# Fitting a minibinder to a DUF3833 protein

How does a small helical protein grip a surface made of greasy side chains and exposed backbone? Nonpolar groups favor burial, while backbone groups need hydrogen-bond partners once water is displaced. This site, on a DUF3833 domain-containing protein from an unclassified Bosea, presents both.

Target sequence: MKADDFSGMLPAFQPRDFFTGRMVGWAMLEGPLGGLKRRASLRAAGRELPDGAFAFSEMWTFDDGQVDELRWLIKPVGGGKFEGSEPSLDGTAEGSASGCAFHWVYTRNVPGRDGETTKLNFDDWFFRIDESGTMVKGTAGRLGLPFLTAVVTYQKL

Starting 65-residue binder: DKEADEVMKSFDDESKQAIRDNIDDPKKVLKLVAKIYEKKKKEGKLSSKDAEKFEKLYEKLFKKL

Structure prediction before any mutation:
Amino acid sequence: MKADDFSGMLPAFQPRDFFTGRMVGWAMLEGPLGGLKRRASLRAAGRELPDGAFAFSEMWTFDDGQVDELRWLIKPVGGGKFEGSEPSLDGTAEGSASGCAFHWVYTRNVPGRDGETTKLNFDDWFFRIDESGTMVKGTAGRLGLPFLTAVVTYQKL
Amino acid sequence: DKEADEVMKSFDDESKQAIRDNIDDPKKVLKLVAKIYEKKKKEGKLSSKDAEKFEKLYEKLFKKL
């Protein structure tokens, strides 16, 4: 998928609209060979800070009992581009909006059930569907090799 | 572990040789495991238990990258 594929598609994904307020969500995760591995429910909340950045938190509750929390700081860096940080990242996250889509790329040390982390490169595509709904297709892997695929929905409250 | 060894023992001779030939390249080994999985799936020779064992083998090898 490329940003130009979504240019001009409506409703536009507007980072402020997505990264502020409260949402709930649901996710399905596939393993590296396509088997259904996990499902999750999500709660998310965000606010705009005085400097124009967004503080955006997510709580993932997996059906196997694991809980994972992400605490994002996301800021515009000009030219329709964004950078982000989160305590579990290796480096910075980067992204841009185009039409209905938002592309978000980062490397994260993902916590597992066994207390170990797995370093994964994430490539996430958000698609605004309507006023309250956004779907995400995320792929994660390393060195060009897949490890998981996620389908996520978010619903504005 | 035992499940990973079991899956690898089930590979045909051509597949075992391809893995041996590439044992020092973890990326190629992972790609070969995925290819063997897809072949067995297409041929209808992949039980749910076997599919799970393939995923565990892949994940184990992946974490050594």

The site includes the target's glycine-rich loop, G31 to G35, with K37 just beyond it, and a largely nonpolar patch around L143, L145, P146 and F147. Binder helices 3 and 4 face these regions.

All structures and binding outcomes here are computer predictions, not measurements. Each design adds mutations to the parent, the best binder so far.

## Helix 4 and the target surface

Design 1. Does F62->Y + L65->V outperform the parent in predicted binding?

Result: No, it falls far behind. In the parent, binder F62 nestles among target T118, L120, G141, R142, L145 and F147, while L65 rests against target L143. The variant cannot be placed reliably. Burying a hydroxyl or shortening the terminal side chain could each be costly.

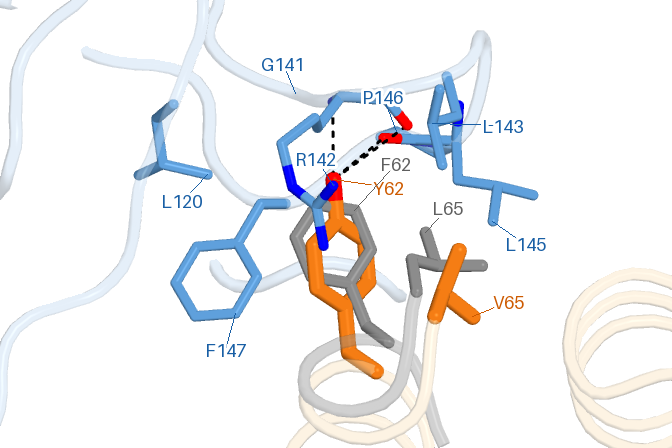
F62->Y + L65->V near target L120, L143, L145 and F147, with old side chains in gray, new ones in orange and target residues in blue. In every panel, a dashed line is a polar contact in that particular model; the description keeps to bonds found in a majority of the models.

Design 2. What happens to predicted binding with K31->I + E59->D?

Result: It probably stays level, and the parent stands. Isoleucine meets target L145 as the lysine did, suggesting that a hydrocarbon surface is enough there. D59 gives up target P32, keeps F147 and forms a salt bridge with target K37.

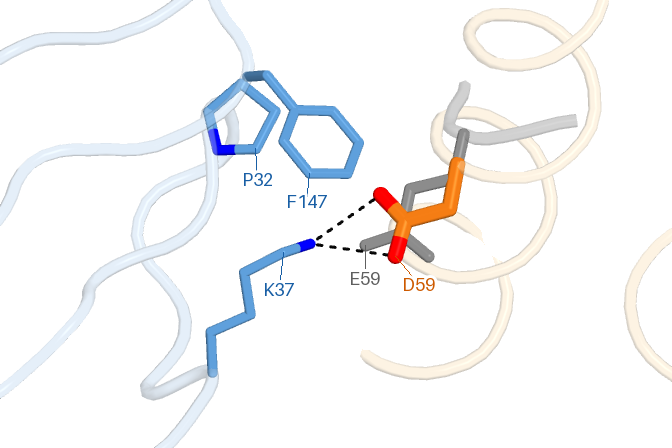
E59->D beside target P32, K37 and F147.

Design 3. Is F54->L + E55->D + E59->L expected to bind worse?

Result: Yes, worse. Binder E55 hydrogen-bonds to the backbone of target L33, G34 and G35 and pairs with target K37. The shorter aspartate keeps those backbone bonds and adds one to L36, but loses the salt bridge, a possible cost. L59 retains target P32 and F147, and position 54 still only grazes target L33.

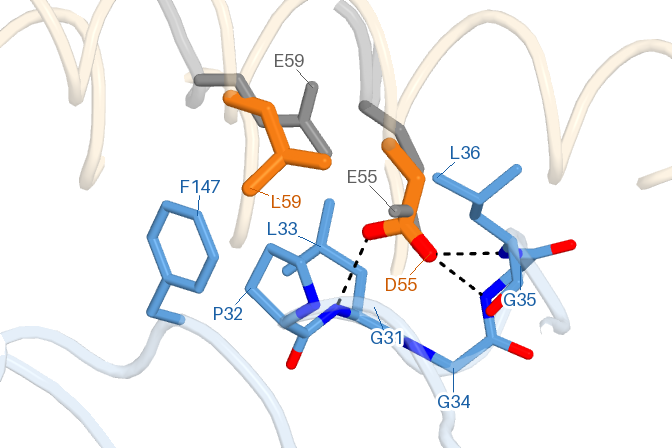
E55->D + E59->L along the target's G31 to L36 stretch and F147.

## Helix 3 and its neighbors

Design 4. A34->I + Y37->F + S48->P: keep or toss, on predicted binding?

Result: Keep; predicted binding improves, and this becomes the parent. Binder A34 only brushed target L33, whereas the larger isoleucine reaches target P146. F37 lies against target L33 as tyrosine did, without the hydroxyl, and position 48 has no lasting target contact. Better nonpolar packing is plausible, though no single mutation can take the credit.

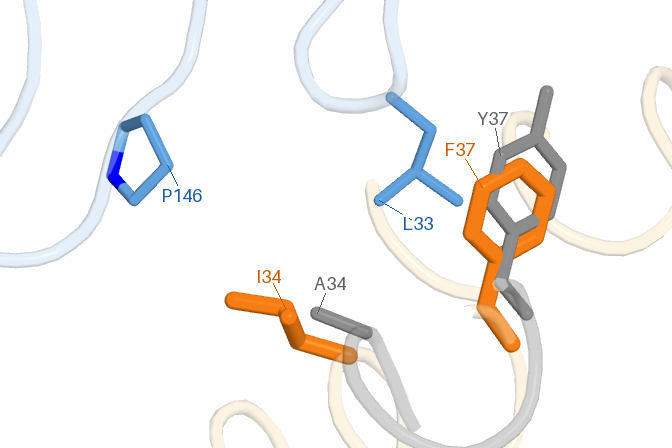
Y37->F + A34->I beside target L33 and P146.

Design 5. Relative to the parent, would F37->M + E55->Y be expected to raise or lower binding?

Result: Lower it, most likely. M37 still touches target L33. Y55 keeps a hydrogen bond to the backbone of target G34 but loses those to L33 and G35. A compact carboxylate can accept hydrogen bonds from several backbone groups at once, which a bulky phenol probably cannot match here.

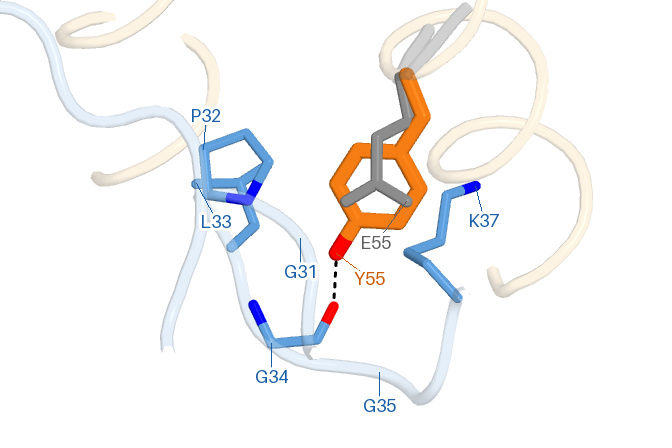
E55->Y beside the target's G31 to G35 loop and K37.

Design 6. Is it fair to say that K31->G + F62->M beats the parent in modelled binding?

Result: No, it underperforms. Glycine leaves position 31 almost out of contact with target L145 and tends to destabilize helices. M62 holds target L145 and F147 but lets go of T118, L120, G141 and R142. A flexible chain seems to fill this space less well than a ring.

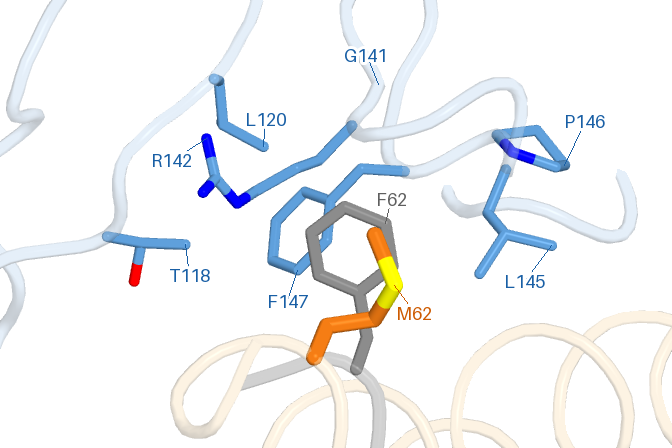
F62->M among target T118, L120, G141, R142, L145 and F147.

Design 7. How does predicted binding respond to L30->M + I34->V + Y58->K?

Result: It deteriorates sharply, leaving no trustworthy arrangement to inspect. In the parent, L30 contacts target L145 and I34 contacts P146. Y58 sits against target P32 and P146 and hydrogen-bonds to the P146 backbone. Trading that ring for a charged chain is a likely cost, though the other mutations may contribute.

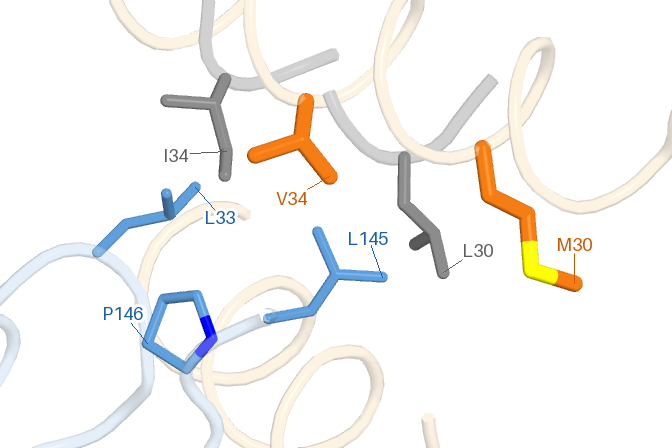
L30->M + I34->V near target L33, L145 and P146, with the variant laid onto the parent's pose.

## In and around the contact face

Design 8. Is S15->D + V33->I going to bind worse in the model?

Result: No, better, and it becomes the parent. Neither binder position, in helices 2 and 3 respectively, touches the target consistently before or after. The contacts do not explain the gain; an effect on the binder's own fold is one possibility.

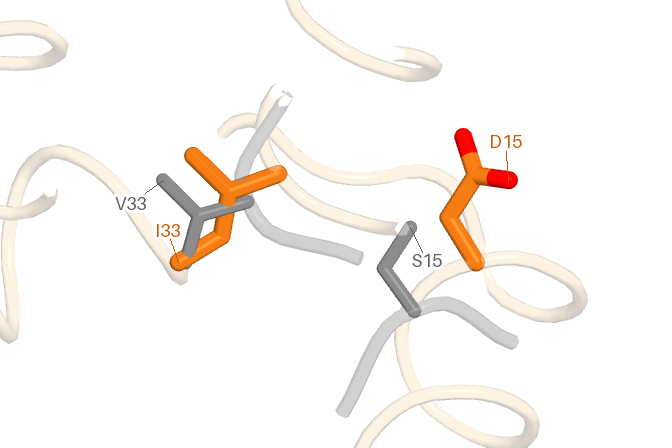
S15->D + V33->I, with no target residue close enough to be drawn.

Design 9. Going by predicted binding, should we keep or toss K31->L + F62->N?

Result: Toss; predicted binding is far worse, and the model finds no convincing placement. Leucine could plausibly meet target L145, as isoleucine did. Suspicion falls more on asparagine, which is small and polar where F62 lies against target L120, L145 and F147.

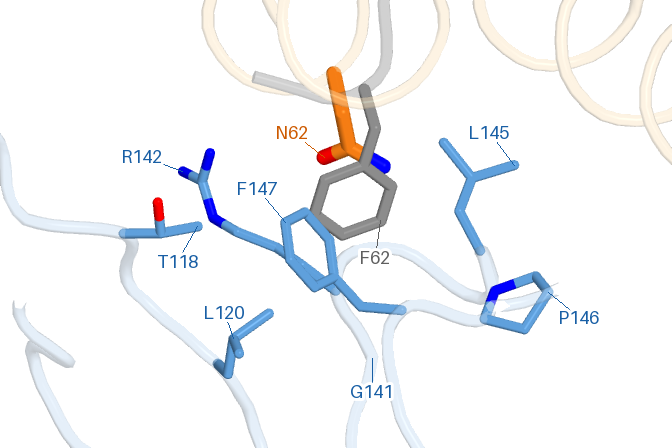
F62->N near target L120, G141, R142, L145 and F147.

Design 10. Should K31->L + Y58->H + E59->Q raise or lower predicted binding?

Result: Lower it, by a wide margin. L31 maintains contact with target L145. H58 keeps target P32 and the bond to the P146 backbone, but its side-chain packing shifts from P146 to F147. Q59 loses the salt bridge this parent makes with target K37, and binder E55 loses part of its hold on the loop. Preserving the hydrogen bond at 58 appears insufficient.

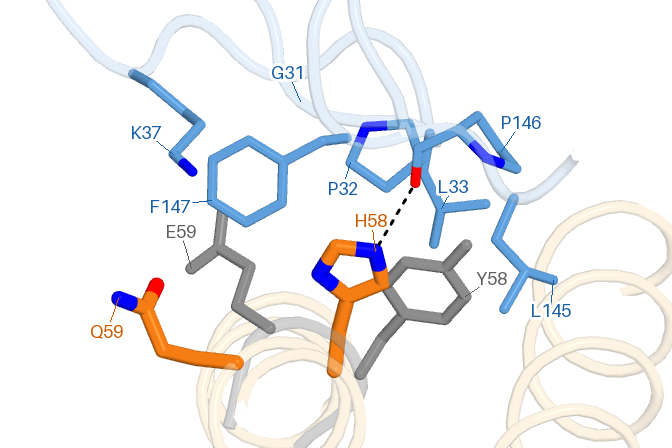
Y58->H + E59->Q beside target P32, K37, P146 and F147.

Design 11. Does F54->Y + E59->I come out ahead in computed binding?

Result: No, it is on par, so the parent stays. Y54, like phenylalanine, just skims target L33. I59 preserves contact with target P32 and F147 without a salt bridge to K37, suggesting that charge at 59 is dispensable.

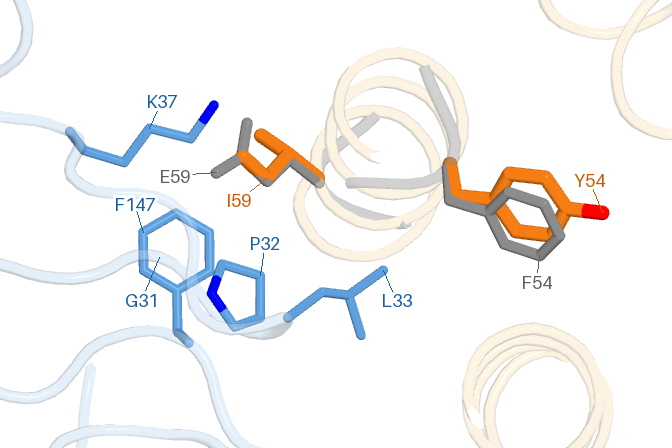
E59->I + F54->Y near target P32, L33, K37 and F147.

## Facing the target's P146 and F147

Design 12. What happens to modelled binding when the binder carries I34->W + Y58->K?

Result: It probably deteriorates severely, and the bound position is uncertain. Both parent residues contact target P146. Tryptophan may crowd that spot, while lysine again removes the aromatic surface at 58.

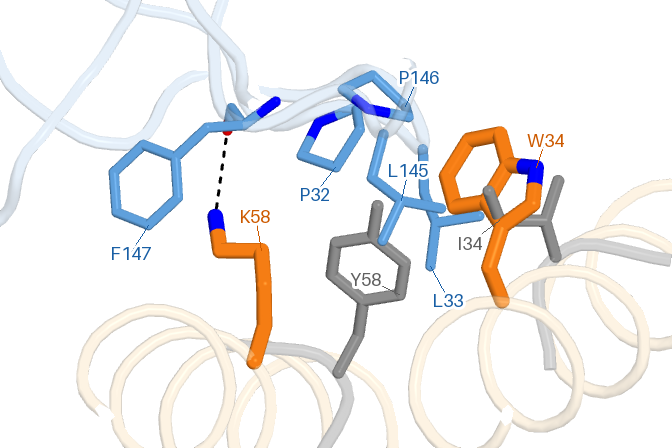
Y58->K + I34->W near target P32, L33 and P146.

Design 13. Is Y58->I + E59->Y + L65->Q predicted to bind worse?

Result: Yes, much worse, with no dependable docking. Isoleucine cannot supply the side-chain hydrogen bond of Y58, and tyrosine adds bulk beside target P32 and F147. Glutamine puts a polar group where L65 met target L143. Any of these could contribute.

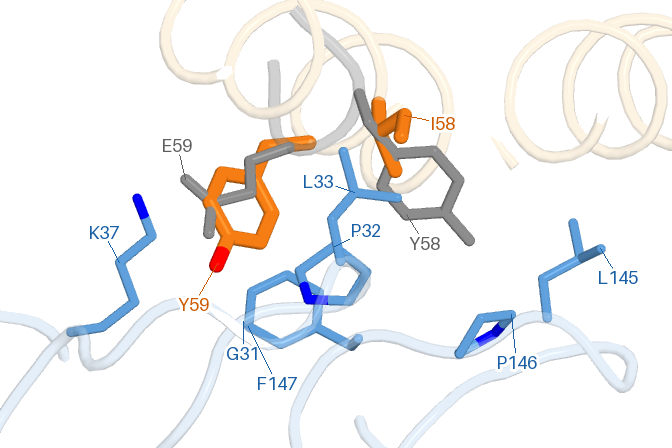
E59->Y + Y58->I near target P32, K37, P146 and F147.

Design 14. I34->A + F37->H + F62->K: keep or toss, as far as predicted binding goes?

Result: Toss; predicted binding drops steeply and the complex is poorly defined. The mutations shrink the side chain facing target P146, put a polar ring by target L33 and bring charge to the F62 site. Together they likely remove too much nonpolar contact.

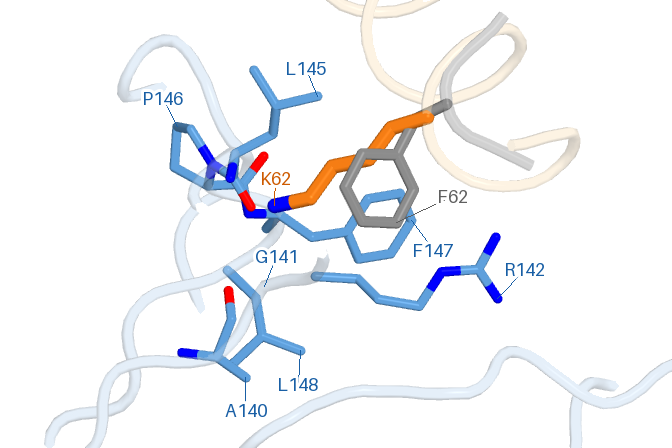
F62->K near target G141, R142, L145 and F147, with the variant laid onto the parent's pose.

## Along helix 4

Design 15. Would D50->M + F54->Y be expected to raise or lower binding?

Result: Raise it, most likely, making this the parent. Position 50 stays clear of steady target contact, and position 54 remains at the fringe of target L33, so contacts offer no explanation. F54->Y also appeared in a level design, which hints at a role for M50 without isolating it.

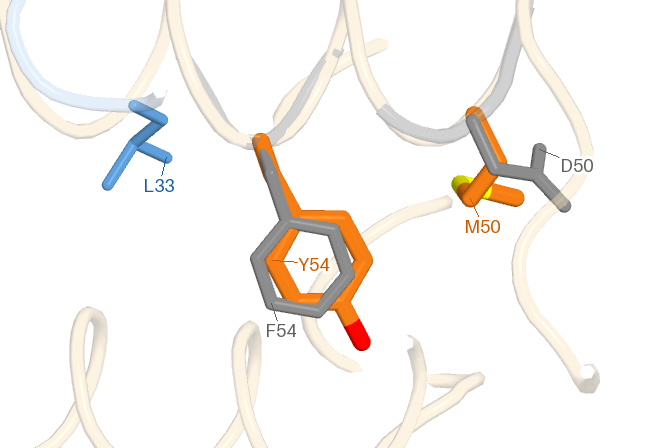
F54->Y + D50->M, with target L33.

Design 16. Does E59->Q + F62->L outperform the parent in predicted binding?

Result: No, it trails badly. Q59 replaces the salt bridge to target K37 with a hydrogen bond and also bonds to the F147 backbone. Binder E55 loses its own salt bridge to that lysine. L62 retains target R142, L145 and F147, adding a backbone bond to R142, but misses L120 and G141. The new hydrogen bonds apparently cannot offset these losses.

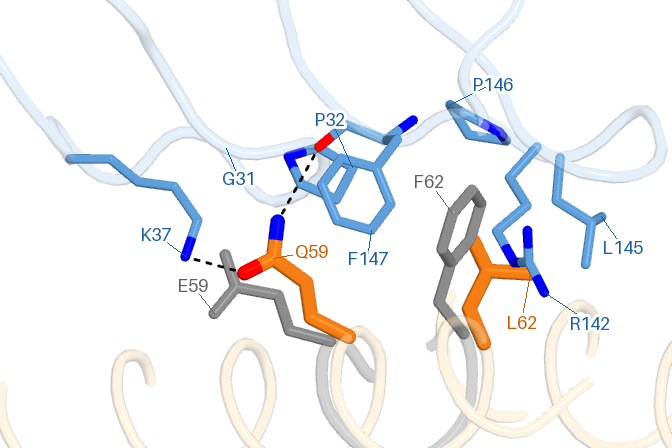
F62->L + E59->Q near target P32, K37, R142, L145 and F147.

## What this target asks of a binder

Design 15 is the overall best, with a confidently modelled interface and far better predicted binding than the start. It carries S15->D + V33->I + A34->I + Y37->F + S48->P + D50->M + F54->Y.

Final sequence: DKEADEVMKSFDDEDKQAIRDNIDDPKKVLKLIIKIFEKKKKEGKLSPKMAEKYEKLYEKLFKKL

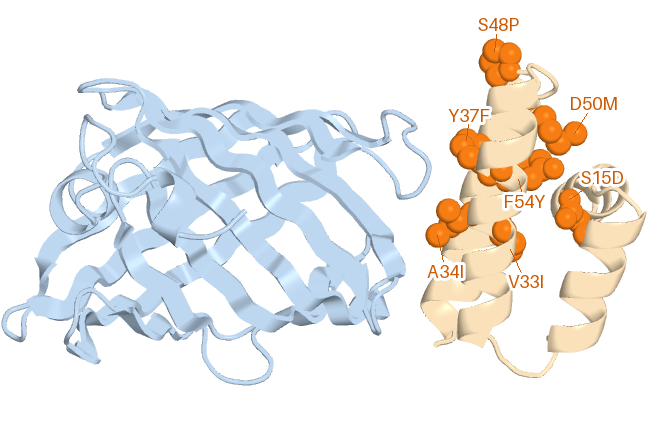
The final complex, with the target in pale blue, the binder in pale orange and side chains that differ from the start as orange spheres.

The predictions favor keeping three residues on binder helix 4. F62 supplies a nonpolar ring against target L120, G141, R142, L145 and F147. Y58 offers a ring to target P32 and a hydrogen bond to the P146 backbone. E55 binds the backbone of target L33 to G35 and reaches K37. Every design replacing one of these fares worse, although each also carries other mutations.

Around them, the predictions favor nonpolar packing: binder I34 on target P146, F37 on L33, L30 on L145 and L65 on L143. Binder K27 and K31 also lie against target L145. Position 31 tolerates isoleucine, and 59 tolerates aspartate or isoleucine. Mutations with little or no target contact can accompany predicted gains too.

On this evidence, avoid smaller or more polar residues at binder position 62, replacing the tyrosine at 58, and shortening or enlarging the glutamate at 55.